# Sequential interface mutations in a nanobody against a Slackia DUF3006 protein

Target, a DUF3006 domain-containing protein from Slackia: MTRYIIDRIEDGLAVLEREDGEFITMPTGDLPIGSQQHDCLECEKGCWAIDEKRTAERKAQLRSRLDSLFGRA

Starting nanobody, numbered sequentially: QVQLQESGGGLVQPGGSLRLSCAASGFTISGYAMGWFRQAPGKEREFVAASASRLGLTNYADSVKGRFTISTDNAKNTVYLQMNSLNSGDTAVYYCAAVDISSLLRGGGLKIQYWGQGTQVTVSS

Computed backbone of the complex, before any changes:
């Protein structure tokens, strides 16, 4: 089982960050239904799934970091 | 072919209101922190407002709090800036921007990934 993060989705292509730091590109149509940018995915034997728990954790981390950079303004 | 297209600028009297729109193509706004910046003549571009809708985060510059409201319509891939109680200090070219947040957990800072062309707002008595 290999873990990925959807780094961005542009022009029908998803750019995924693999757990080793390598980036791959694939059509958005090949991803699980409901996949969005910043979702955490796992892949095993060609089967893709959204990791809901890891996704929630990543969104919380992104929110916290972004809020810190914006400050209180 | 990513594009941000602002509209809704114009001439308005002090105390008046305007609503700016920014339609995005080539990417989905919910994955970014979408923001508005402005630049008055002879000044540097300054932050006005931002919204990261997927993260539930909204932020405003102190000078516009309570008067401006940023919002998004994800179905139309469009971000808005409602500007109320306008004064001469709000005269500027307003720019829509998409802020890359993907790299924040890889040690990156804030990066403006895409800029719009700008729309002029003029507040004159």
């Amino acid at each position: 089982m290999t873990r990925y993060i959807i780094d961005r989705i542009e022009d029908g292509l998803a750019v995924l960050e693999r757990e080793d730091g390598e980036f791959i590109t694939m059509p958005t149509g090949d991803l699980p239904i409901g996949s969005q940018q910043h979702d955490c995915l796992e892949c095993e034997k060609g089967c893709w799934a959204i990791d809901e728990k890891r996704t929630a954790e990543r969104k919380a981390q992104l929110r916290s970091r972004l809020d810190s950079l914006f400050g209180r303004a | 072919q990513v594009q941000l297209q602002e509209s809704g600028g114009g001439l308005v009297q002090p105390g008046g209101s305007l609503r700016l729109s920014c339609a995005a193509s080539g990417f989905t706004i919910s994955g970014y922190a979408m923001g508005w910046f402005r630049q008055a003549p002879g000044k540097e571009r300054e932050f006005v407002a931002a919204s990261a809708s997927r993260l539930g985060l909204t932020n405003y510059a102190d000078s516009v709090k309570g008067r401006f409201t940023i919002s998004t319509d994800n179905a139309k891939n469009t971000v808005y800036l409602q500007m109320n109680s306008l004064n001469s200090g709000d005269t500027a070219v307003y720019y829509c921007a998409a802020v890359d947040i993907s790299s924040l957990l890889r040690g990156g800072g804030l990066k403006i990934q895409y800029w719009g062309q700008g729309t002029q707002v003029t507040v004159s008595s």

Every structure and every effect on binding described here was computed by a structure prediction model, which scored the interface; nothing was measured.

## CDR1 and CDR2 at the Gln36–Asp39 segment and the helix

Trial 1 combined Ser30 to Thr in CDR1 with Arg54 to Lys in CDR2. The double variant of the starting nanobody, the first template, was predicted to lose much of its affinity and was dropped. In the template, Ser30 made only slight contact with the target's Gln36. Arg54 formed a salt bridge with Asp39 and hydrogen bonds to Gln36 and the backbone of Gln37, though it lay near the like-charged Lys59. The model could not place the variant with confidence. Both replacements were chemically conservative, so the contacts do not explain the size of the loss.

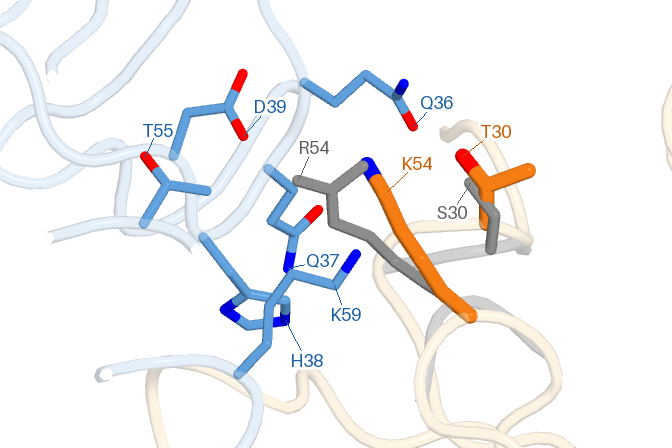
Trial 1, Ser30 to Thr and Arg54 to Lys, laid onto the earlier pose near target residues Gln36, Gln37, Asp39 and Lys59 (old side chains gray, new ones orange, target residues blue). Throughout, dashed lines are the polar contacts of just the one model drawn; some don't hold up in repeat predictions, and the text doesn't count them.

Trial 2 paired Phe27 to Ser in CDR1 with Leu55 to Val in CDR2. Applied to the template, the pair was predicted to be detrimental to binding, and the template stood. Leu55 had lain against the target's Lys59, Leu62 and Arg63, with its backbone hydrogen-bonded to Arg63; Val55 kept only Leu62. Phe27, which had brushed Ile9 and Glu10, gave way to a serine without steady contact. The pose also shifted: the binder's Ala33, Phe37 and Phe47 gained contact with Phe70, while backbone hydrogen bonds from Gly26 to Asp11 and from Gly31 to Gln37 and His38 disappeared. Valine was probably too short to cover the helix as leucine had.

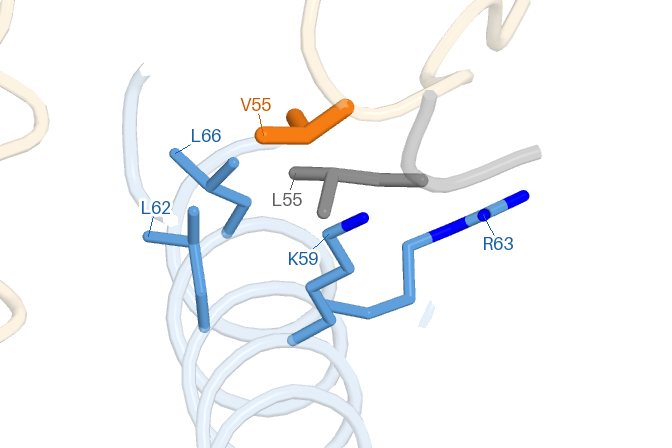
Trial 2, Leu55 to Val, beside target residues Lys59, Leu62, Arg63 and Leu66.

## The centre of CDR3, with CDR1 and CDR2 alongside

Trial 3 changed two CDR3 residues, Ser102 to Tyr and Leu110 to Ser. Against the template, the mutations were predicted to leave a far poorer binder, and neither was kept. The Ser102 side chain had hydrogen-bonded to the backbone of the target's Asp7, and Leu110 had rested on Leu69. No reliable pose emerged for the variant, so the fate of these contacts is unknown. One plausible factor is that small, polar serine is a weak substitute for leucine against a greasy residue such as Leu69.

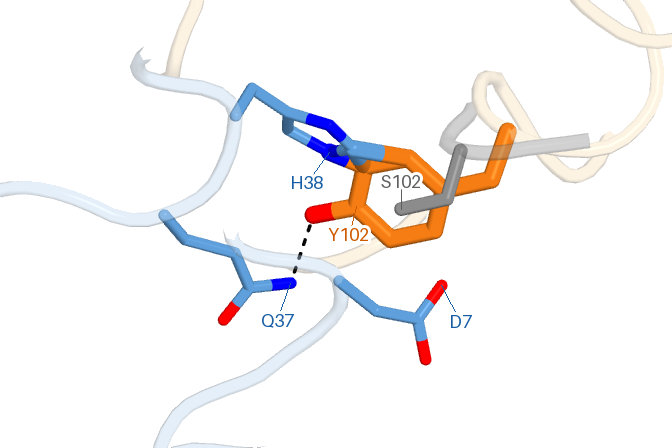
Trial 3, Ser102 to Tyr, beside target residues Asp7, Gln37 and His38.

Trial 4 joined Tyr32 to Gly in CDR1 with Leu55 to Phe in CDR2. The variant was predicted to lose much of its affinity, leaving the template unchanged. Tyr32 had hydrogen-bonded to the target's Glu10, and Leu55 had covered Lys59, Leu62 and Arg63. The variant's placement was too uncertain to read new contacts. Glycine has no side chain with which to replace the tyrosine's hydrogen bond, which may have contributed; the share due to Phe55 cannot be separated.

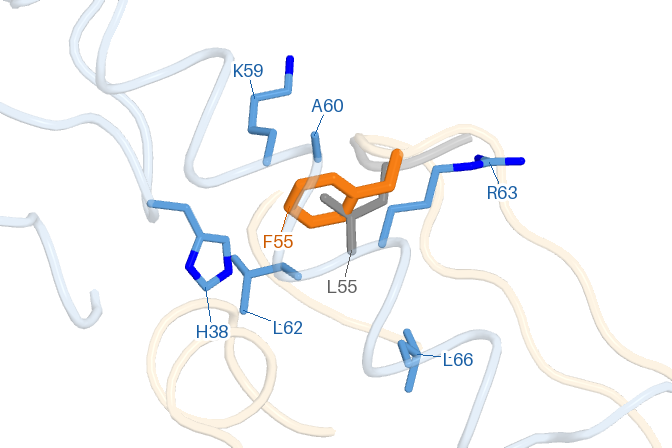
Trial 4, Leu55 to Phe, laid onto the earlier pose near target residues His38, Lys59, Leu62 and Arg63.

Trial 5 brought together Ile101 to Asn and Leu104 to Ile, both in CDR3. Applied to the template, they were predicted to be strongly detrimental to binding and were not carried forward. Ile101 had touched the target's His38 and Leu66, while Leu104 had sat against Arg65, Leu66 and Leu69. The variant had no dependable pose. Polar asparagine probably suited the greasy surface at Leu66 less well than isoleucine.

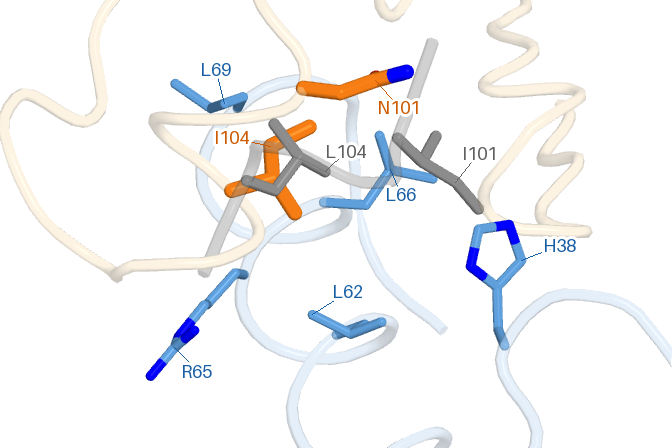
Trial 5, Ile101 to Asn and Leu104 to Ile, beside target residues His38, Arg65, Leu66 and Leu69.

## Ile101 and its CDR3 neighbours

Trial 6 combined Ile101 to Val with Leu105 to Ala. Against the template, the pair was predicted to leave a poorer binder, and the template remained in place. Val101 kept the target's His38 but lost Leu66. Ala105 kept Leu62 but lost Arg58 and Gln61. In a shifted pose, Ala33 reached Leu66 and Phe70, and Phe37 also reached Phe70, but the backbone hydrogen bonds of Gly26 and Gly31 were lost. The smaller side chains probably covered too little of the helix.

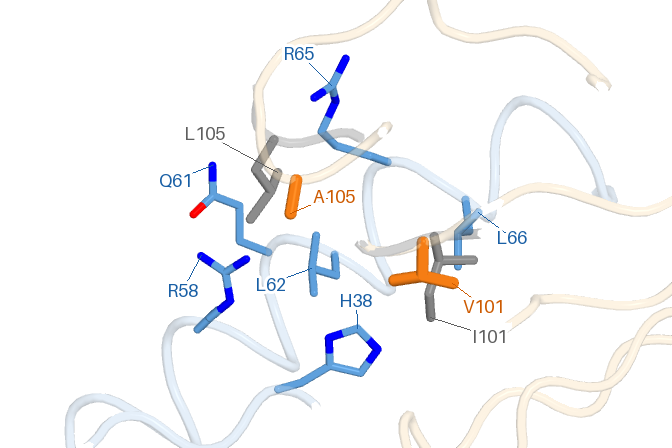
Trial 6, Ile101 to Val and Leu105 to Ala, beside target residues His38, Arg58, Gln61, Leu62 and Leu66.

Trial 7 placed Ile101 to Leu next to Ser102 to Pro. This variant was predicted to lose affinity, and both mutations were discarded. Leu101 retained contact with the target's His38 and Leu66. Pro102 touched Asp7 and His38 but, lacking a hydroxyl, could not reproduce serine's hydrogen bond to the Asp7 backbone, a likely part of the loss. Backbone hydrogen bonds from Gly26 to Asp11 and from Gly56 to Arg63 also vanished. New contacts from Phe47 to Phe70 and from Asn59 to Asp67, and relief of the like charges of the binder's Arg106 and the target's Arg58, did not compensate.

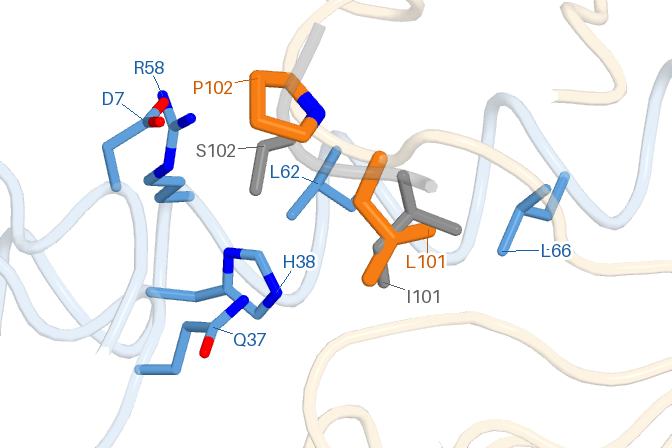
Trial 7, Ile101 to Leu and Ser102 to Pro, beside target residues Asp7, His38 and Leu66.

## Gly31 and the neighbouring loops

Trial 8 introduced Gly31 to Tyr in CDR1 and Leu55 to Gln in CDR2. Applied to the template, the pair was predicted to be detrimental to binding and was set aside. The backbone of Gly31 had hydrogen-bonded to the target's Gln37 and His38, and Leu55 had covered Lys59, Leu62 and Arg63. The new arrangement was not resolved with confidence. Polar glutamine was probably a poorer partner than leucine for greasy Leu62.

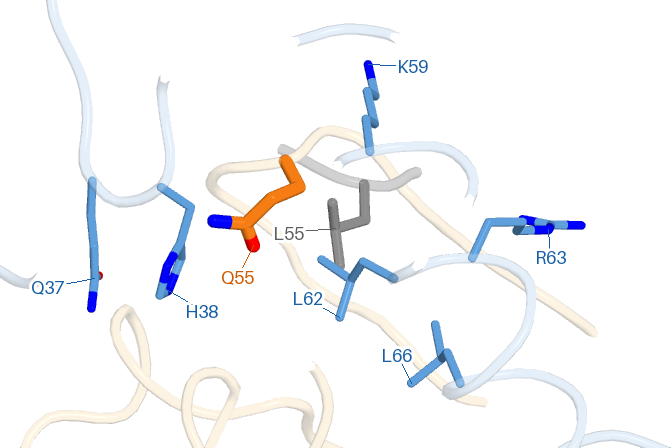
Trial 8, Leu55 to Gln, beside target residues Lys59, Leu62, Arg63 and Leu66.

Trial 9 paired Gly31 to Asp with Ser102 to Ile. Against the template, the mutations were predicted to leave a far poorer binder, so the template was retained. They replaced the glycine whose backbone met the target's Gln37 and His38, and the serine whose side chain met the Asp7 backbone. The model offered no trustworthy pose. As with Tyr31, a side chain was added where glycine had none, and crowding there is a possible cause.

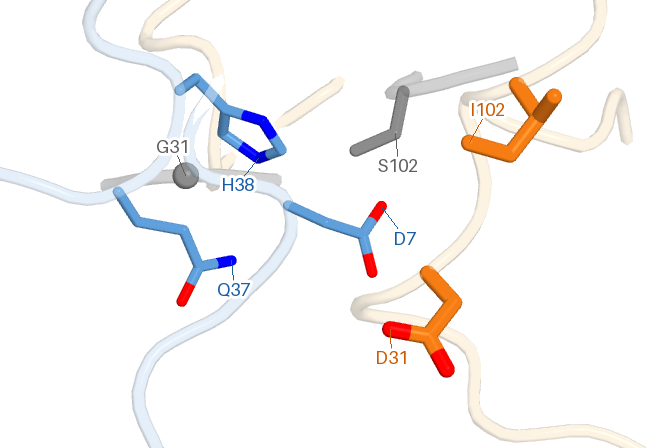
Trial 9, Gly31 to Asp and Ser102 to Ile, beside target residues Asp7, Gln37 and His38.

Trial 10 combined Ser103 to Gly with Leu110 to Ser in CDR3. The variant was predicted to lose affinity, and the template did not change. Residue 103 had no steady contact with the target before or after. Ser110 made only marginal contact with Arg65 and Leu69, where Leu110 had rested firmly on Leu69. The pose shifted, bringing Ala33 to Leu66 and Phe70 and Phe37 to Phe70, at the cost of the Gly26 and Gly31 backbone hydrogen bonds. Serine's small, polar side chain again seems a poor match for Leu69.

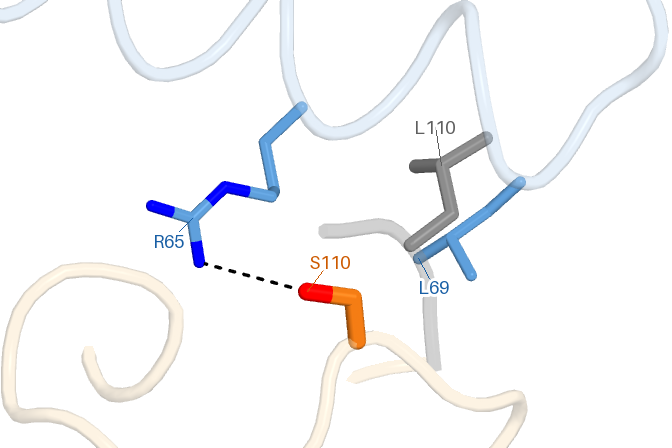
Trial 10, Leu110 to Ser, with the old binder laid onto the new pose near target residues Arg65 and Leu69.

Trial 11 joined Gly31 to Asp with Arg54 to Asn. Applied to the template, the pair was predicted to be strongly detrimental to binding and was rejected. It altered the Gly31 backbone contacts with the target's Gln37 and His38 and removed the arginine paired with Asp39. Without a confident pose, the contributions cannot be divided, although the added side chain at position 31 is again a possible factor.

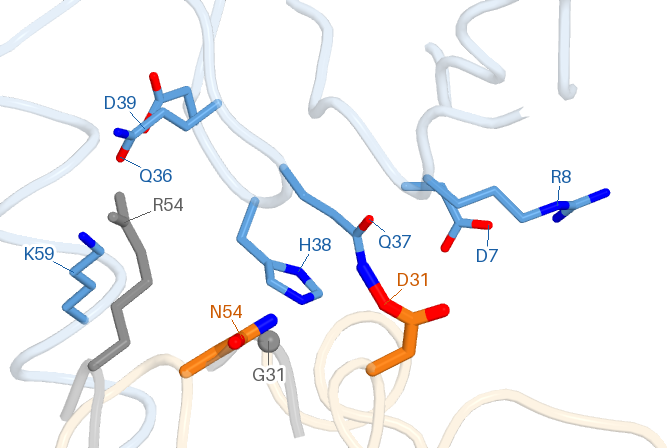
Trial 11, Gly31 to Asp and Arg54 to Asn, beside target residues Gln36, Gln37, His38, Asp39 and Lys59.

## CDR1, CDR2 and CDR3 around the helix and its charged neighbours

Trial 12 changed Leu57 in CDR2 and Leu105 in CDR3, each to Ile. Against the template, this was predicted to leave a far poorer binder, and neither isoleucine was kept. Leu57 had touched the target's Arg63, Leu66 and Asp67; Leu105 had touched Arg58, Gln61 and Leu62. The variant could not be placed reliably. Both residues stayed greasy, so the difference may lie in side-chain shape.

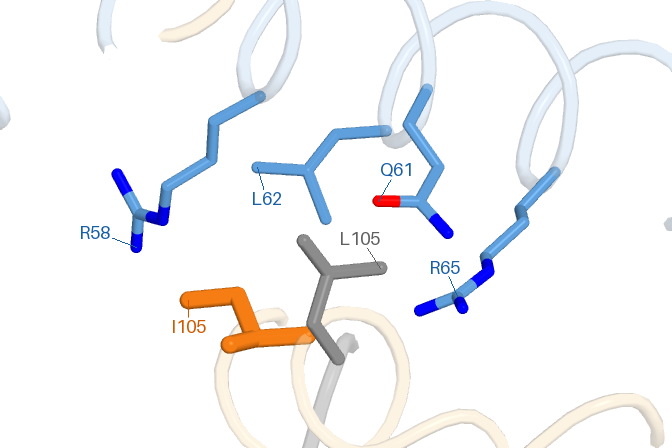
Trial 12, Leu105 to Ile, beside target residues Arg58, Gln61, Leu62 and Arg65.

Trial 13 paired Ala52 to Asp in CDR2 with Arg106 to Lys in CDR3. The variant was predicted to lose much of its affinity, and the template was kept. Ala52 had grazed the target's Leu66. Arg106 had formed salt bridges with Asp7 and Glu17 and lain against Phe23, despite the nearby like charge of Arg58. No firm pose was obtained. Lysine preserved the positive charge, so the new negative charge near greasy Leu66 is one suspect.

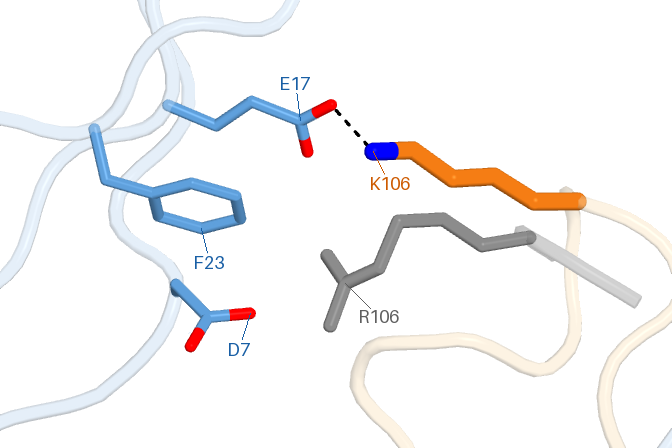
Trial 13, Arg106 to Lys, beside target residues Asp7, Glu17 and Phe23.

Trial 14 combined Thr28 to Tyr in CDR1 with Leu57 to Gln in CDR2. Applied to the template, the pair was predicted to be beneficial for binding, and both mutations entered the new template. Tyr28 settled against the target's Ile9, which Thr28 had hardly met. Gln57 kept Arg63, gave up Leu66 and hydrogen-bonded to Asp67, an interaction that leucine's side chain cannot make and a likely source of the gain. Ala33 reached Leu66, Phe47 reached Phe70, and Asn59 hydrogen-bonded to Asp67. Hydrogen bonds from Gly26 to Asp11, Arg54 to Gln36 and Gly56 to Arg63 were lost.

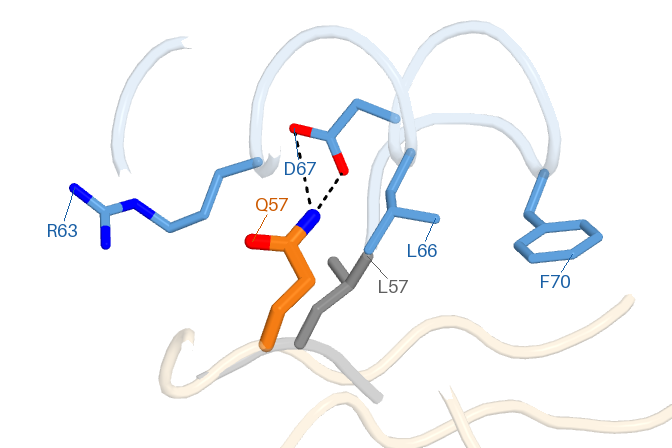
Trial 14, Leu57 to Gln, beside target residues Arg63, Leu66, Asp67 and Phe70.

## CDR3 and CDR2 around His38

Trial 15 applied Ile101 to Tyr and Leu105 to Ile to the new template. Against it, the pair was predicted to leave a poorer binder and was not adopted. Tyr101 kept isoleucine's contacts with the target's His38, Leu62 and Leu66. Ile105, however, lost steady contact with Arg58, Gln61 and Leu62, which probably mattered more. Arg54 regained its hydrogen bond to Gln36, while Asn59 and Ser102 lost theirs to the backbones of Gly71 and Asp7.

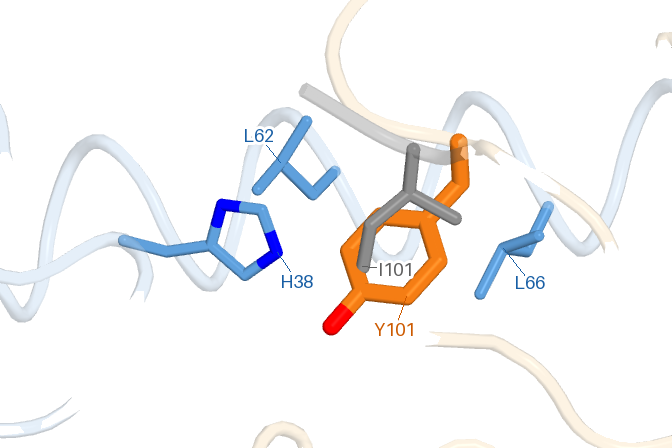
Trial 15, Ile101 to Tyr, beside target residues His38, Leu62 and Leu66.

Trial 16 paired Arg54 to Thr in CDR2 with Ile101 to Tyr in CDR3. The variant was predicted to gain affinity, and both mutations were accepted. Thr54 gave up arginine's salt bridge with the target's Asp39 but hydrogen-bonded to Gln37 and His38, and no longer placed a positive charge near Lys59. Tyr101 lay against Gln37 and His38, where its aromatic ring may be well suited to histidine. Tyr28 now met Glu10 and Asp11, and Leu55 reached His38. Gly31's backbone hydrogen bond to His38, Ala33's contact with Leu66 and Ser102's hydrogen bond to Asp7 were lost.

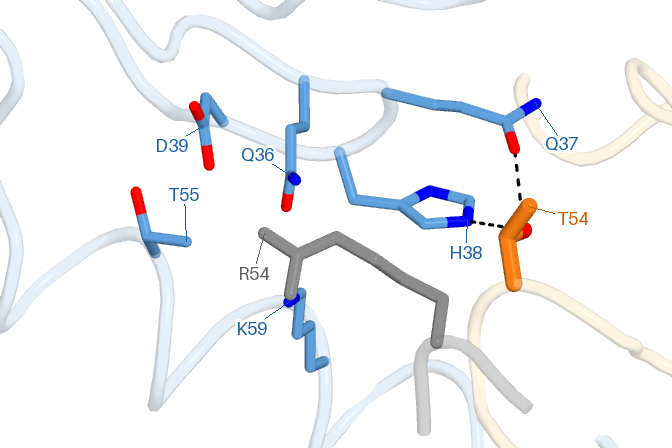
Trial 16, Arg54 to Thr, beside target residues Gln36, Gln37, His38, Asp39 and Lys59.

## The final design

The product of trial 16 was the best design overall, predicted to bind far better than the starting nanobody, with moderate confidence in its interface. It carried Thr28 to Tyr, Arg54 to Thr, Leu57 to Gln and Ile101 to Tyr.

Final nanobody: QVQLQESGGGLVQPGGSLRLSCAASGFYISGYAMGWFRQAPGKEREFVAASASTLGQTNYADSVKGRFTISTDNAKNTVYLQMNSLNSGDTAVYYCAAVDYSSLLRGGGLKIQYWGQGTQVTVSS

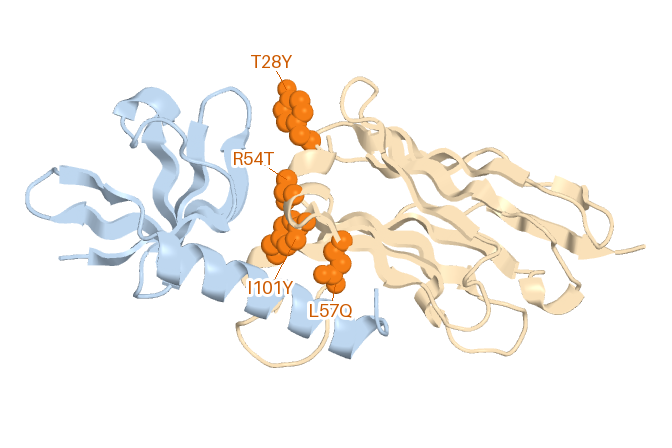
The whole final complex, with the target pale blue, the binder pale orange and the side chains changed from the start shown as orange spheres.

## What this target wants from a binder

The predictions favored a greasy CDR3 surface against the target's helical residues 58 to 70. Leucines at binder positions 104, 105 and 110 filled this role, and every replacement tried there belonged to a losing pair. Leu55 in CDR2 did similar work: valine, phenylalanine and glutamine all appeared in losing variants, though never alone.

At the edge of the helix, the predictions favored a polar side chain at position 57, where glutamine could reach Asp67. Near Gln37 and His38, they favored a small, uncharged hydrogen-bonding residue at position 54 together with tyrosine at 101. That tyrosine also appeared in a losing pair with Ile105, and asparagine at 54 failed beside Asp31, so neither position has been judged in isolation. Tyr28 was useful in company with Gln57, and its own share is unknown.

The predictions also favored keeping Gly31, since tyrosine and aspartate there accompanied losses, and keeping Arg106, which faced acidic Glu17 in the final model. Ser102 is best left alone, although its hydrogen bond to Asp7 proved dispensable in the final design. The changes to avoid are trimmed or reshaped leucines against the helix, side chains added at position 31, and, more tentatively, a negative charge at position 52.